Biochemist: The target is a carrier domain-containing protein from Gammaproteobacteria.

Target sequence: MFTSTIIEAIGLVLESSHLSELHAETHLERDLGFESGLYIELIMYLEEKVDGLILDPATLEFEHFETVGSLSRFIQLQLANRAA

Starting binder: GEAEKEAKRKELKKDFDPKFEEFKKYLKEAEEEVYREYGPAAGEFVHQQSLLAEIIPQLIFPKFGEIPESLTKEAVKKLKDELVAEYEKKVSQ

This is the structural model for those sequences.
């Protein structure tokens, strides 16, 4: 359950306070105009905000970054795998 | 020590940055070629994979201090051919 954490991080990346329109189905590229540099900033904020999260480049697939919801599910899986 | 490590990282970044900018150019050209030659569905697939291909070097360099071998024009051409083949395999299933 990282939807609100991701939305907060997006707000930092975009330097925006208009976060009420963001939700699990929001597309990062299509809806918010993300390009590779902004994805990097988002990843850095998420690793800072989410204790124990280290995104391994070898495990990344584009589907993980498609929407806020897909990213939330990917983070949950990453943390569950490390805990095992 | 630390000053020497930081100076070396700054020198590597001077090498990384222009290579990464050329890499993005190569990816854009390859993506446009796929759109023209294979149509919009193949082009969109390659676009999505190109975004990932841009993200990964930017994670690797600051975390590990390594410039990936994937940034060359030759590597991008190979990547494009592999992605088109992957796309065509998926649509044939």
């Amino acid at each position: 359950m990282f939807t609100s954490t991701i939305i907060e991080a997006i707000g930092l990346v975009l330097e925006s306070s208009h976060l009420s329109e963001l939700h699990a189905e929001t597309h990062l590229e299509r809806d918010l105009g993300f390009e590779s540099g902004l994805y990097i900033e988002l990843i850095m904020y998420l690793e800072e905000k989410v204790d124990g999260l280290i995104l391994d480049p070898a495990t990344l697939e584009f589907e993980h970054f498609e929407t806020v919801g897909s990213l939330s599910r990917f983070i949950q899986l990453q943390l569950a795998n490390r805990a095992a | 020590g630390e000053a020497e490590k930081e100076a070396k990282r700054k020198e590597l970044k001077k090498d990384f940055d222009p290579k990464f900018e050329e890499f993005k150019k190569y990816l854009k050209e390859a993506e446009e070629e796929v759109y023209r030659e294979y149509g919009p569905a193949a082009g969109e697939f390659v676009h999505q994979q190109s975004l990932l291909a841009e993200i990964i070097p930017q994670l690797i360099f600051p975390k590990f201090g390594e410039i990936p071998e994937s940034l060359t024009k030759e590597a991008v051409k190979k990547l494009k051919d592999e992605l088109v083949a992957e796309y065509e395999k998926k649509v044939s299933q």

Structural biologist: All structures and outcomes here are computed, and none has been measured experimentally.

Biochemist: What does the first mutant, L51V+S70N, do?

Structural biologist: Binder Leu51 rests against target Glu29 and Phe62, while Ser70, in a binder loop, makes no lasting contact. The mutant ranks higher and becomes the working design. Val51 touches target Tyr39 and Phe62, and binder Lys63 loses its hydrogen bond to the target's Leu55 backbone. Valine may suit those aromatic neighbours, but either change could be responsible.

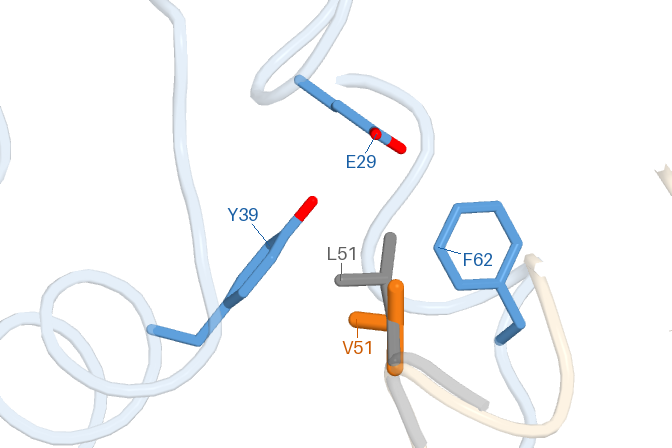
L51V is shown with the old side chain gray, the new one orange, and target Glu29, Tyr39 and Phe62 blue. Throughout, dashed lines are the polar contacts of just the one model drawn; the text counts only contacts that most of the models share.

Biochemist: And F20G+Q48N?

Structural biologist: Binder Phe20 has no steady target partner, and Gln48 lies against target Phe62. Predicted affinity falls sharply, so both changes are discarded. No reliable binding arrangement emerges. Glycine may destabilize the binder's first helix, and the shorter asparagine may miss Phe62.

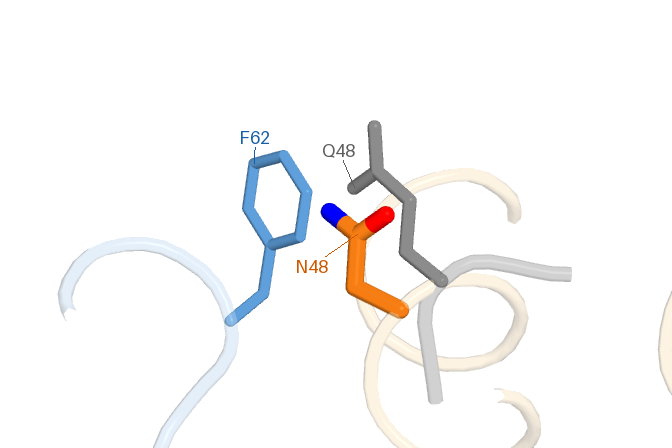
Q48N appears beside target Phe62.

Biochemist: What about A7K+A41E?

Structural biologist: Neither binder alanine engages the target. The mutant ranks about level and is not kept. The new charged side chains also stay clear, presumably facing solvent.

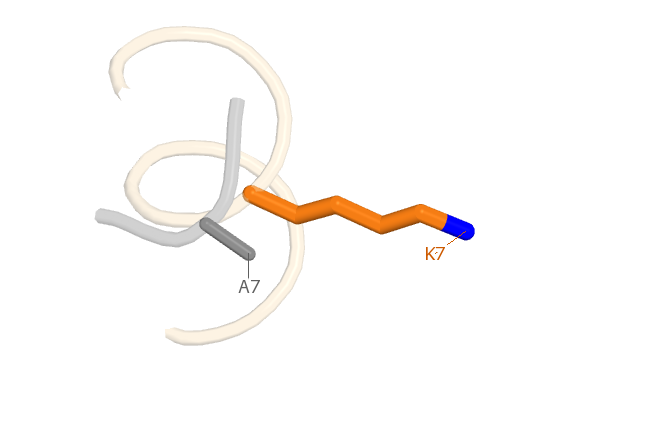
A7K is shown with no target residue near enough to draw.

Biochemist: How does V51L+P57F+K80Y fare?

Structural biologist: Binder Val51 touches target Tyr39 and Phe62; binder Pro57 and Lys80 lack steady contacts. This mutant is inferior by the score and is dropped. Leu51 adds target Glu29, Glu35 and Ser36, while the new aromatics stay off the target. The contacts don't explain the decline.

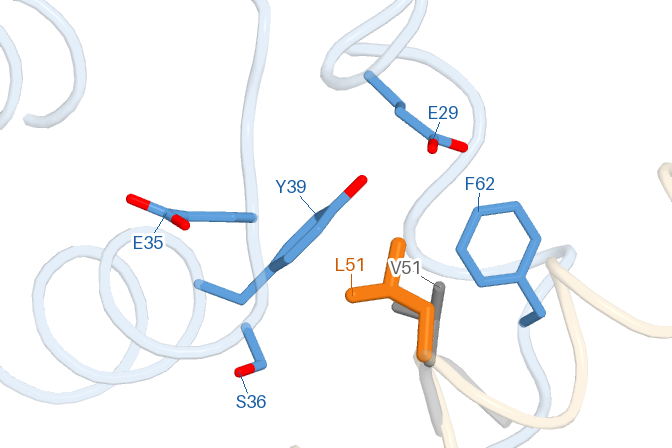
V51L sits among target Glu29, Glu35, Ser36, Tyr39 and Phe62.

Biochemist: What happens with E54I+I60D?

Structural biologist: Binder Glu54 hydrogen-bonds to target Ser36, and binder Ile60 leans on target Pro57. The mutant ranks far lower and is set aside. Its placement is uncertain, but isoleucine's side chain cannot make that hydrogen bond, and aspartate probably suits the nonpolar proline ring poorly.

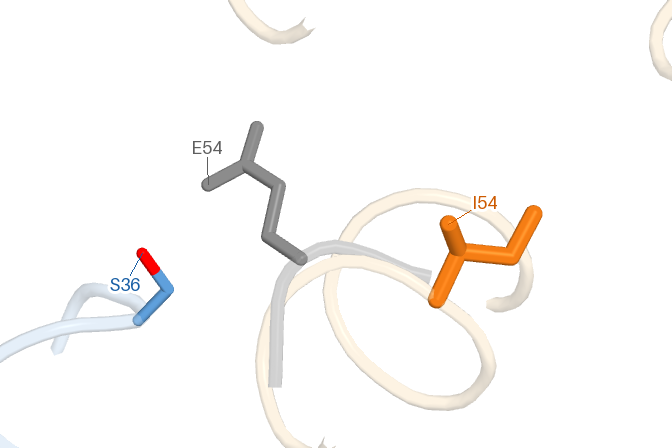
E54I is laid onto the earlier design's pose beside target Ser36.

Biochemist: And I55V+I56F+L59F?

Structural biologist: Binder Ile55 contacts target Ser36, Tyr39 and Ile40; Ile56 grazes target Pro57 and Leu60; Leu59 meets target Ile40, Ile43 and Pro57. Predicted affinity falls steeply, and the working design stands. There is no trustworthy model of this complex. The phenylalanines may crowd a closely fitted hydrophobic patch.

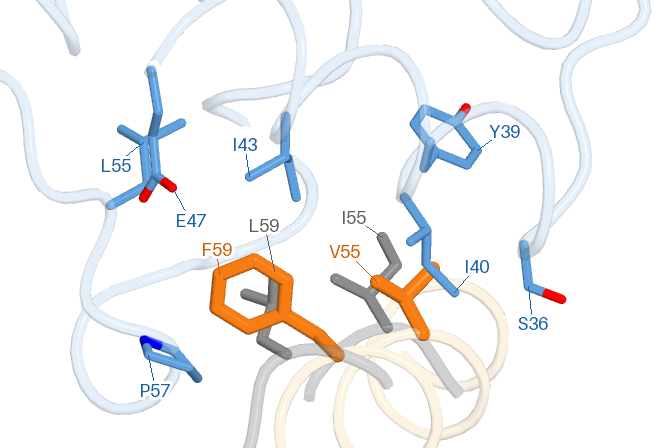
L59F and I55V appear with target residues including Tyr39, Ile40, Ile43 and Pro57.

Biochemist: What does L52M+I55L give?

Structural biologist: Binder Leu52 sits against target Leu60 and Glu61, and Ile55 against target Ser36, Tyr39 and Ile40. The pair ranks lower and is not adopted. Met52 adds target Phe62, while binder Leu55 trades target Ser36 for Ile43. Both remain hydrophobic, so shape or methionine's flexibility may be the cost.

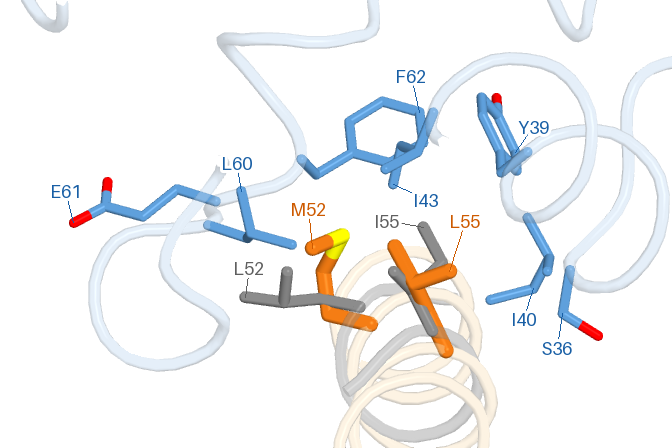
I55L and L52M face target residues including Ser36, Ile43, Leu60 and Phe62.

Biochemist: How about E2P+V51L?

Structural biologist: Binder Glu2 is off the interface, and Val51 touches target Tyr39 and Phe62. The score is essentially unchanged, so Val51 stays. Pro2 finds no partner, and Leu51 touches only target Phe62. Leucine and valine seem nearly interchangeable here, suggesting that P57F or K80Y caused the earlier drop.

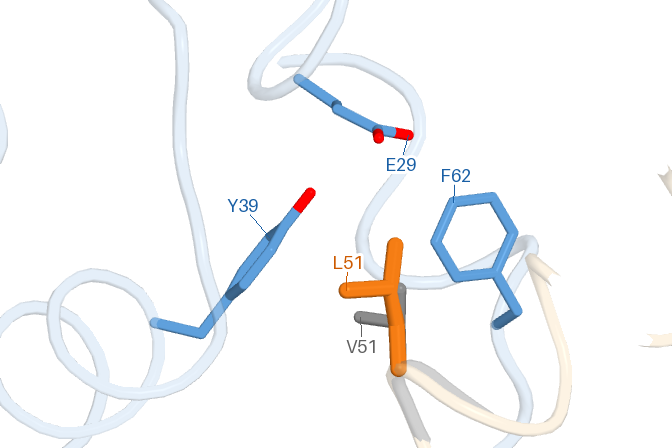
V51L is drawn with target Glu29, Tyr39 and Phe62.

Biochemist: And K24I+Q48R+L52M?

Structural biologist: Binder Lys24 brushes target Ser36, Gln48 meets target Phe62, and Leu52 meets target Leu60 and Glu61. Predicted affinity falls, so nothing carries forward. Ile24 loses contact, Arg48 keeps Phe62, and Met52 adds it. Binder Glu44 now approaches target Glu29, binder His47 stops packing there, and binder Gln58 loses its hydrogen bond to Ser36. Repulsion between the glutamates and the lost bond may contribute.

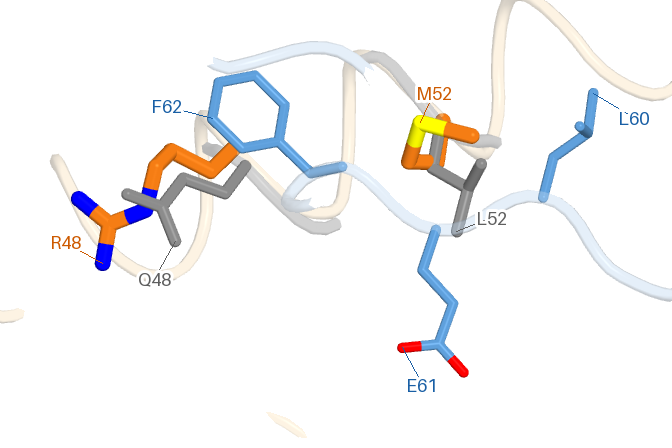
L52M and Q48R lie near target Leu60, Glu61 and Phe62.

Biochemist: What comes of I55F+Q58S?

Structural biologist: Binder Ile55 rests on target Ser36, Tyr39 and Ile40; binder Gln58 hydrogen-bonds to Ser36 and touches Ile40. The mutant is far inferior by the score and is discarded. It cannot be placed reliably. Phenylalanine may be too bulky, and serine too short to replace glutamine.

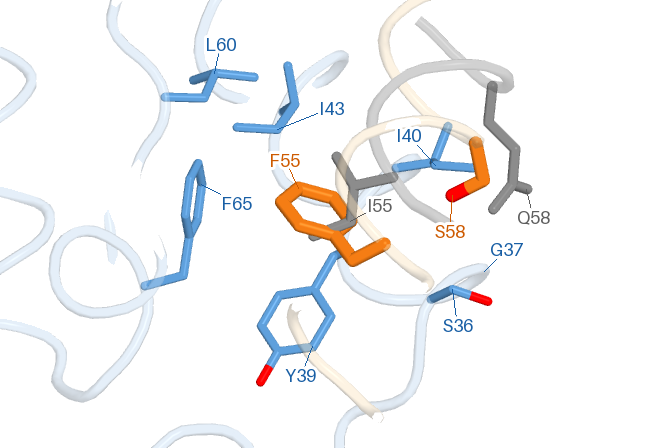
I55F and Q58S appear with target residues including Ser36, Tyr39 and Ile40.

Biochemist: What about V51L+P62I+F64Y?

Structural biologist: Binder Val51 touches target Tyr39 and Phe62, while binder Pro62 and Phe64 have no lasting contacts. Predicted affinity rises, and all three changes enter the working design. Leu51 meets target Glu29 and Phe62, Ile62 grazes target Ile40, and Tyr64 settles against target Pro57, though binder His47 stops packing against Glu29. Removing proline may steady the helix and tyrosine may extend the interface, but neither effect is isolated.

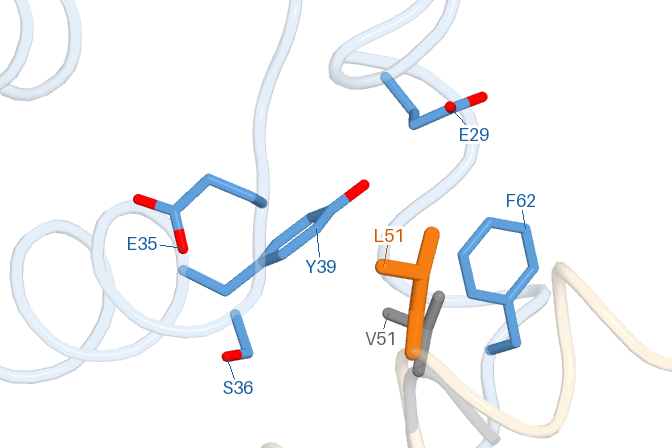
V51L is shown against target Glu29, Glu35, Ser36, Tyr39 and Phe62.

Biochemist: How does E44Y+Q48Y+Y64H compare?

Structural biologist: Binder Glu44 lies near the like-charged target Glu29, Gln48 touches target Phe62, and Tyr64 touches target Pro57. It ranks lower and is dropped. Tyr48 keeps Phe62 and hydrogen-bonds to Glu29, while Tyr44 and His64 make no steady contact. Losing Tyr64's packing may outweigh the new bond and the relieved repulsion.

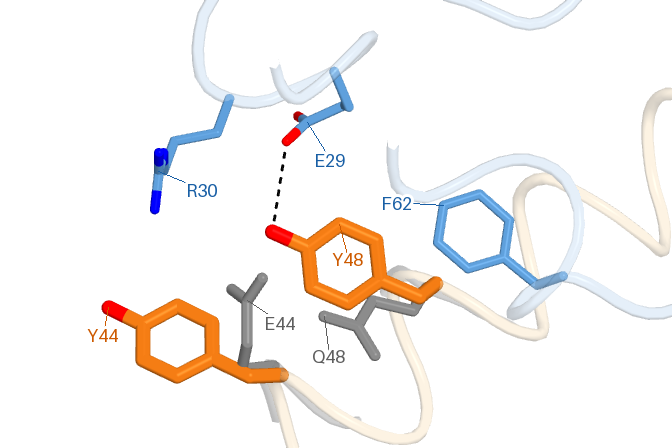
Q48Y and E44Y appear with target Glu29, Arg30 and Phe62.

Biochemist: And L51V+L52M+Q58V?

Structural biologist: Binder Leu51 contacts target Glu29 and Phe62, Leu52 target Leu60 and Glu61, and Gln58 target Ser36 and Ile40. The mutant is inferior by the score, leaving the working design in place. Val51 touches only target Tyr39, Met52 adds target Phe62 and Phe65, and Val58 keeps Ile40 without the Ser36 hydrogen bond. Binder Ile55 replaces Leu59 against Ile40, and binder Tyr64 leaves target Pro57. The lost bond may matter, though every mutant with Met52 has ranked lower.

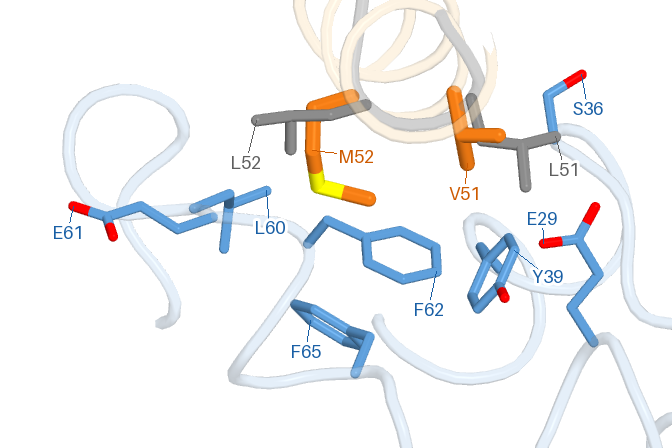
L52M and L51V face target residues including Tyr39, Leu60, Phe62 and Phe65.

Biochemist: What does L51H+L59F do?

Structural biologist: Binder Leu51 lies on target Glu29 and Phe62, and Leu59 on target Ile40, Ile43 and Pro57. Predicted affinity falls a long way, so neither is kept. His51 hydrogen-bonds to Glu29 and adds target Tyr39. Phe59 gains target Leu55 and Leu60 but cedes Ile40 to binder Ile55. Partly burying a polar histidine or accommodating the larger phenylalanine may cost more than these contacts return.

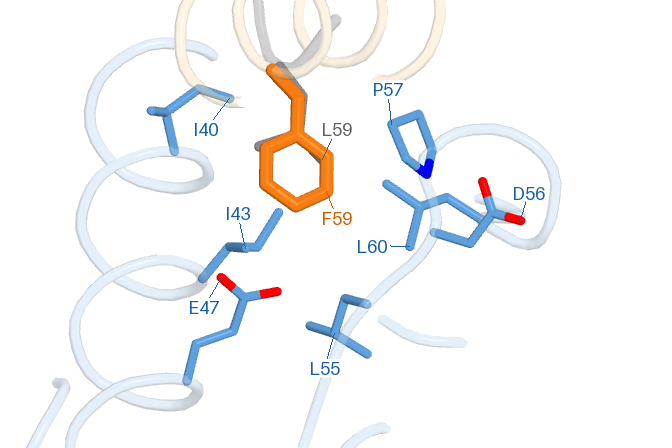
L59F is drawn with target residues including Ile40, Ile43, Leu55, Pro57 and Leu60.

Biochemist: How about P57V+G65L?

Structural biologist: Neither binder Pro57, in the second helix, nor Gly65, in the following loop, steadily touches the target. The mutant is superior by the score and becomes the working design. The new residues stay off the target too, but binder His47 regains its packing against target Glu29, and Leu51 adds target Ser36 and Tyr39. The benefit is probably indirect, perhaps a more regular helix without proline, although Leu65 could contribute.

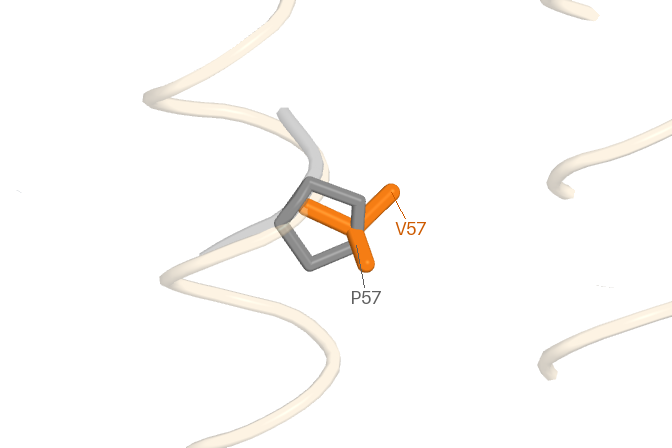
P57V is shown with no target residue close enough to include.

Biochemist: And I55V+Q58R?

Structural biologist: Binder Ile55 touches target Ser36 and Tyr39; binder Gln58 hydrogen-bonds to Ser36 and touches target Ile40. The ranking holds about steady, so neither is adopted. Val55 and Arg58 preserve those contacts, with arginine also packing against target Ser36 and Gly37. Binder Lys63 regains its bond to the target's Leu55 backbone, while Leu51 loses target Phe62. These shifts may cancel.

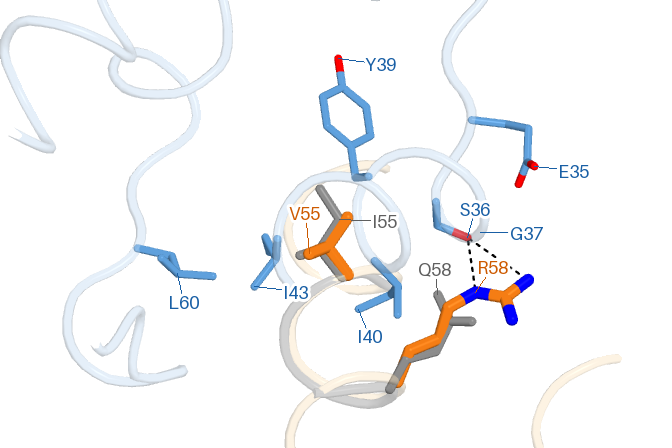
I55V and Q58R appear with target residues including Ser36, Gly37, Tyr39 and Ile40.

Biochemist: Which design is best overall?

Structural biologist: The one carrying P57V+P62I+F64Y+G65L+S70N, with Leu51 restored. It ranks far higher than the start, and its interface is confidently predicted.

Final binder: GEAEKEAKRKELKKDFDPKFEEFKKYLKEAEEEVYREYGPAAGEFVHQQSLLAEIIVQLIFIKYLEIPENLTKEAVKKLKDELVAEYEKKVSQ

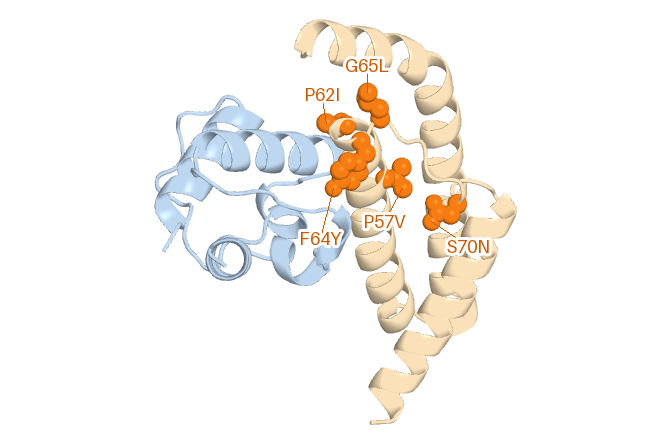
The whole final complex shows the target pale blue, the binder pale orange, and side chains differing from the start as orange spheres.

Biochemist: So what does this target want from a binder?

Structural biologist: The predictions favor a helix with medium-sized aliphatic side chains at its centre: leucine or valine at 51 near target Tyr39 and Phe62, Leu52 on target Leu60 through Phe62, isoleucine or perhaps valine at 55 on target Ser36 and Tyr39, and Leu59 on target Ile40, Ile43 and Pro57. Binder Ile60 and Tyr64 also cover that proline, and Gln48 rests on target Phe62.

Polar partners line the edges: binder His47 hydrogen-bonds to target Glu29, Glu54 and Gln58 bond to target Ser36, and Lys63 forms a salt bridge with target Glu47. Arginine appears tolerated at 58. Designs replacing the binder's helical prolines with valine and isoleucine are also favored.

Because changes came in combinations, the warnings are inferences. The predictions favor avoiding phenylalanine at binder positions 55 and 59, methionine at 52, aspartate at 60, glycine at 20, and side chains at 54 or 58 that give up the hydrogen bonds to target Ser36.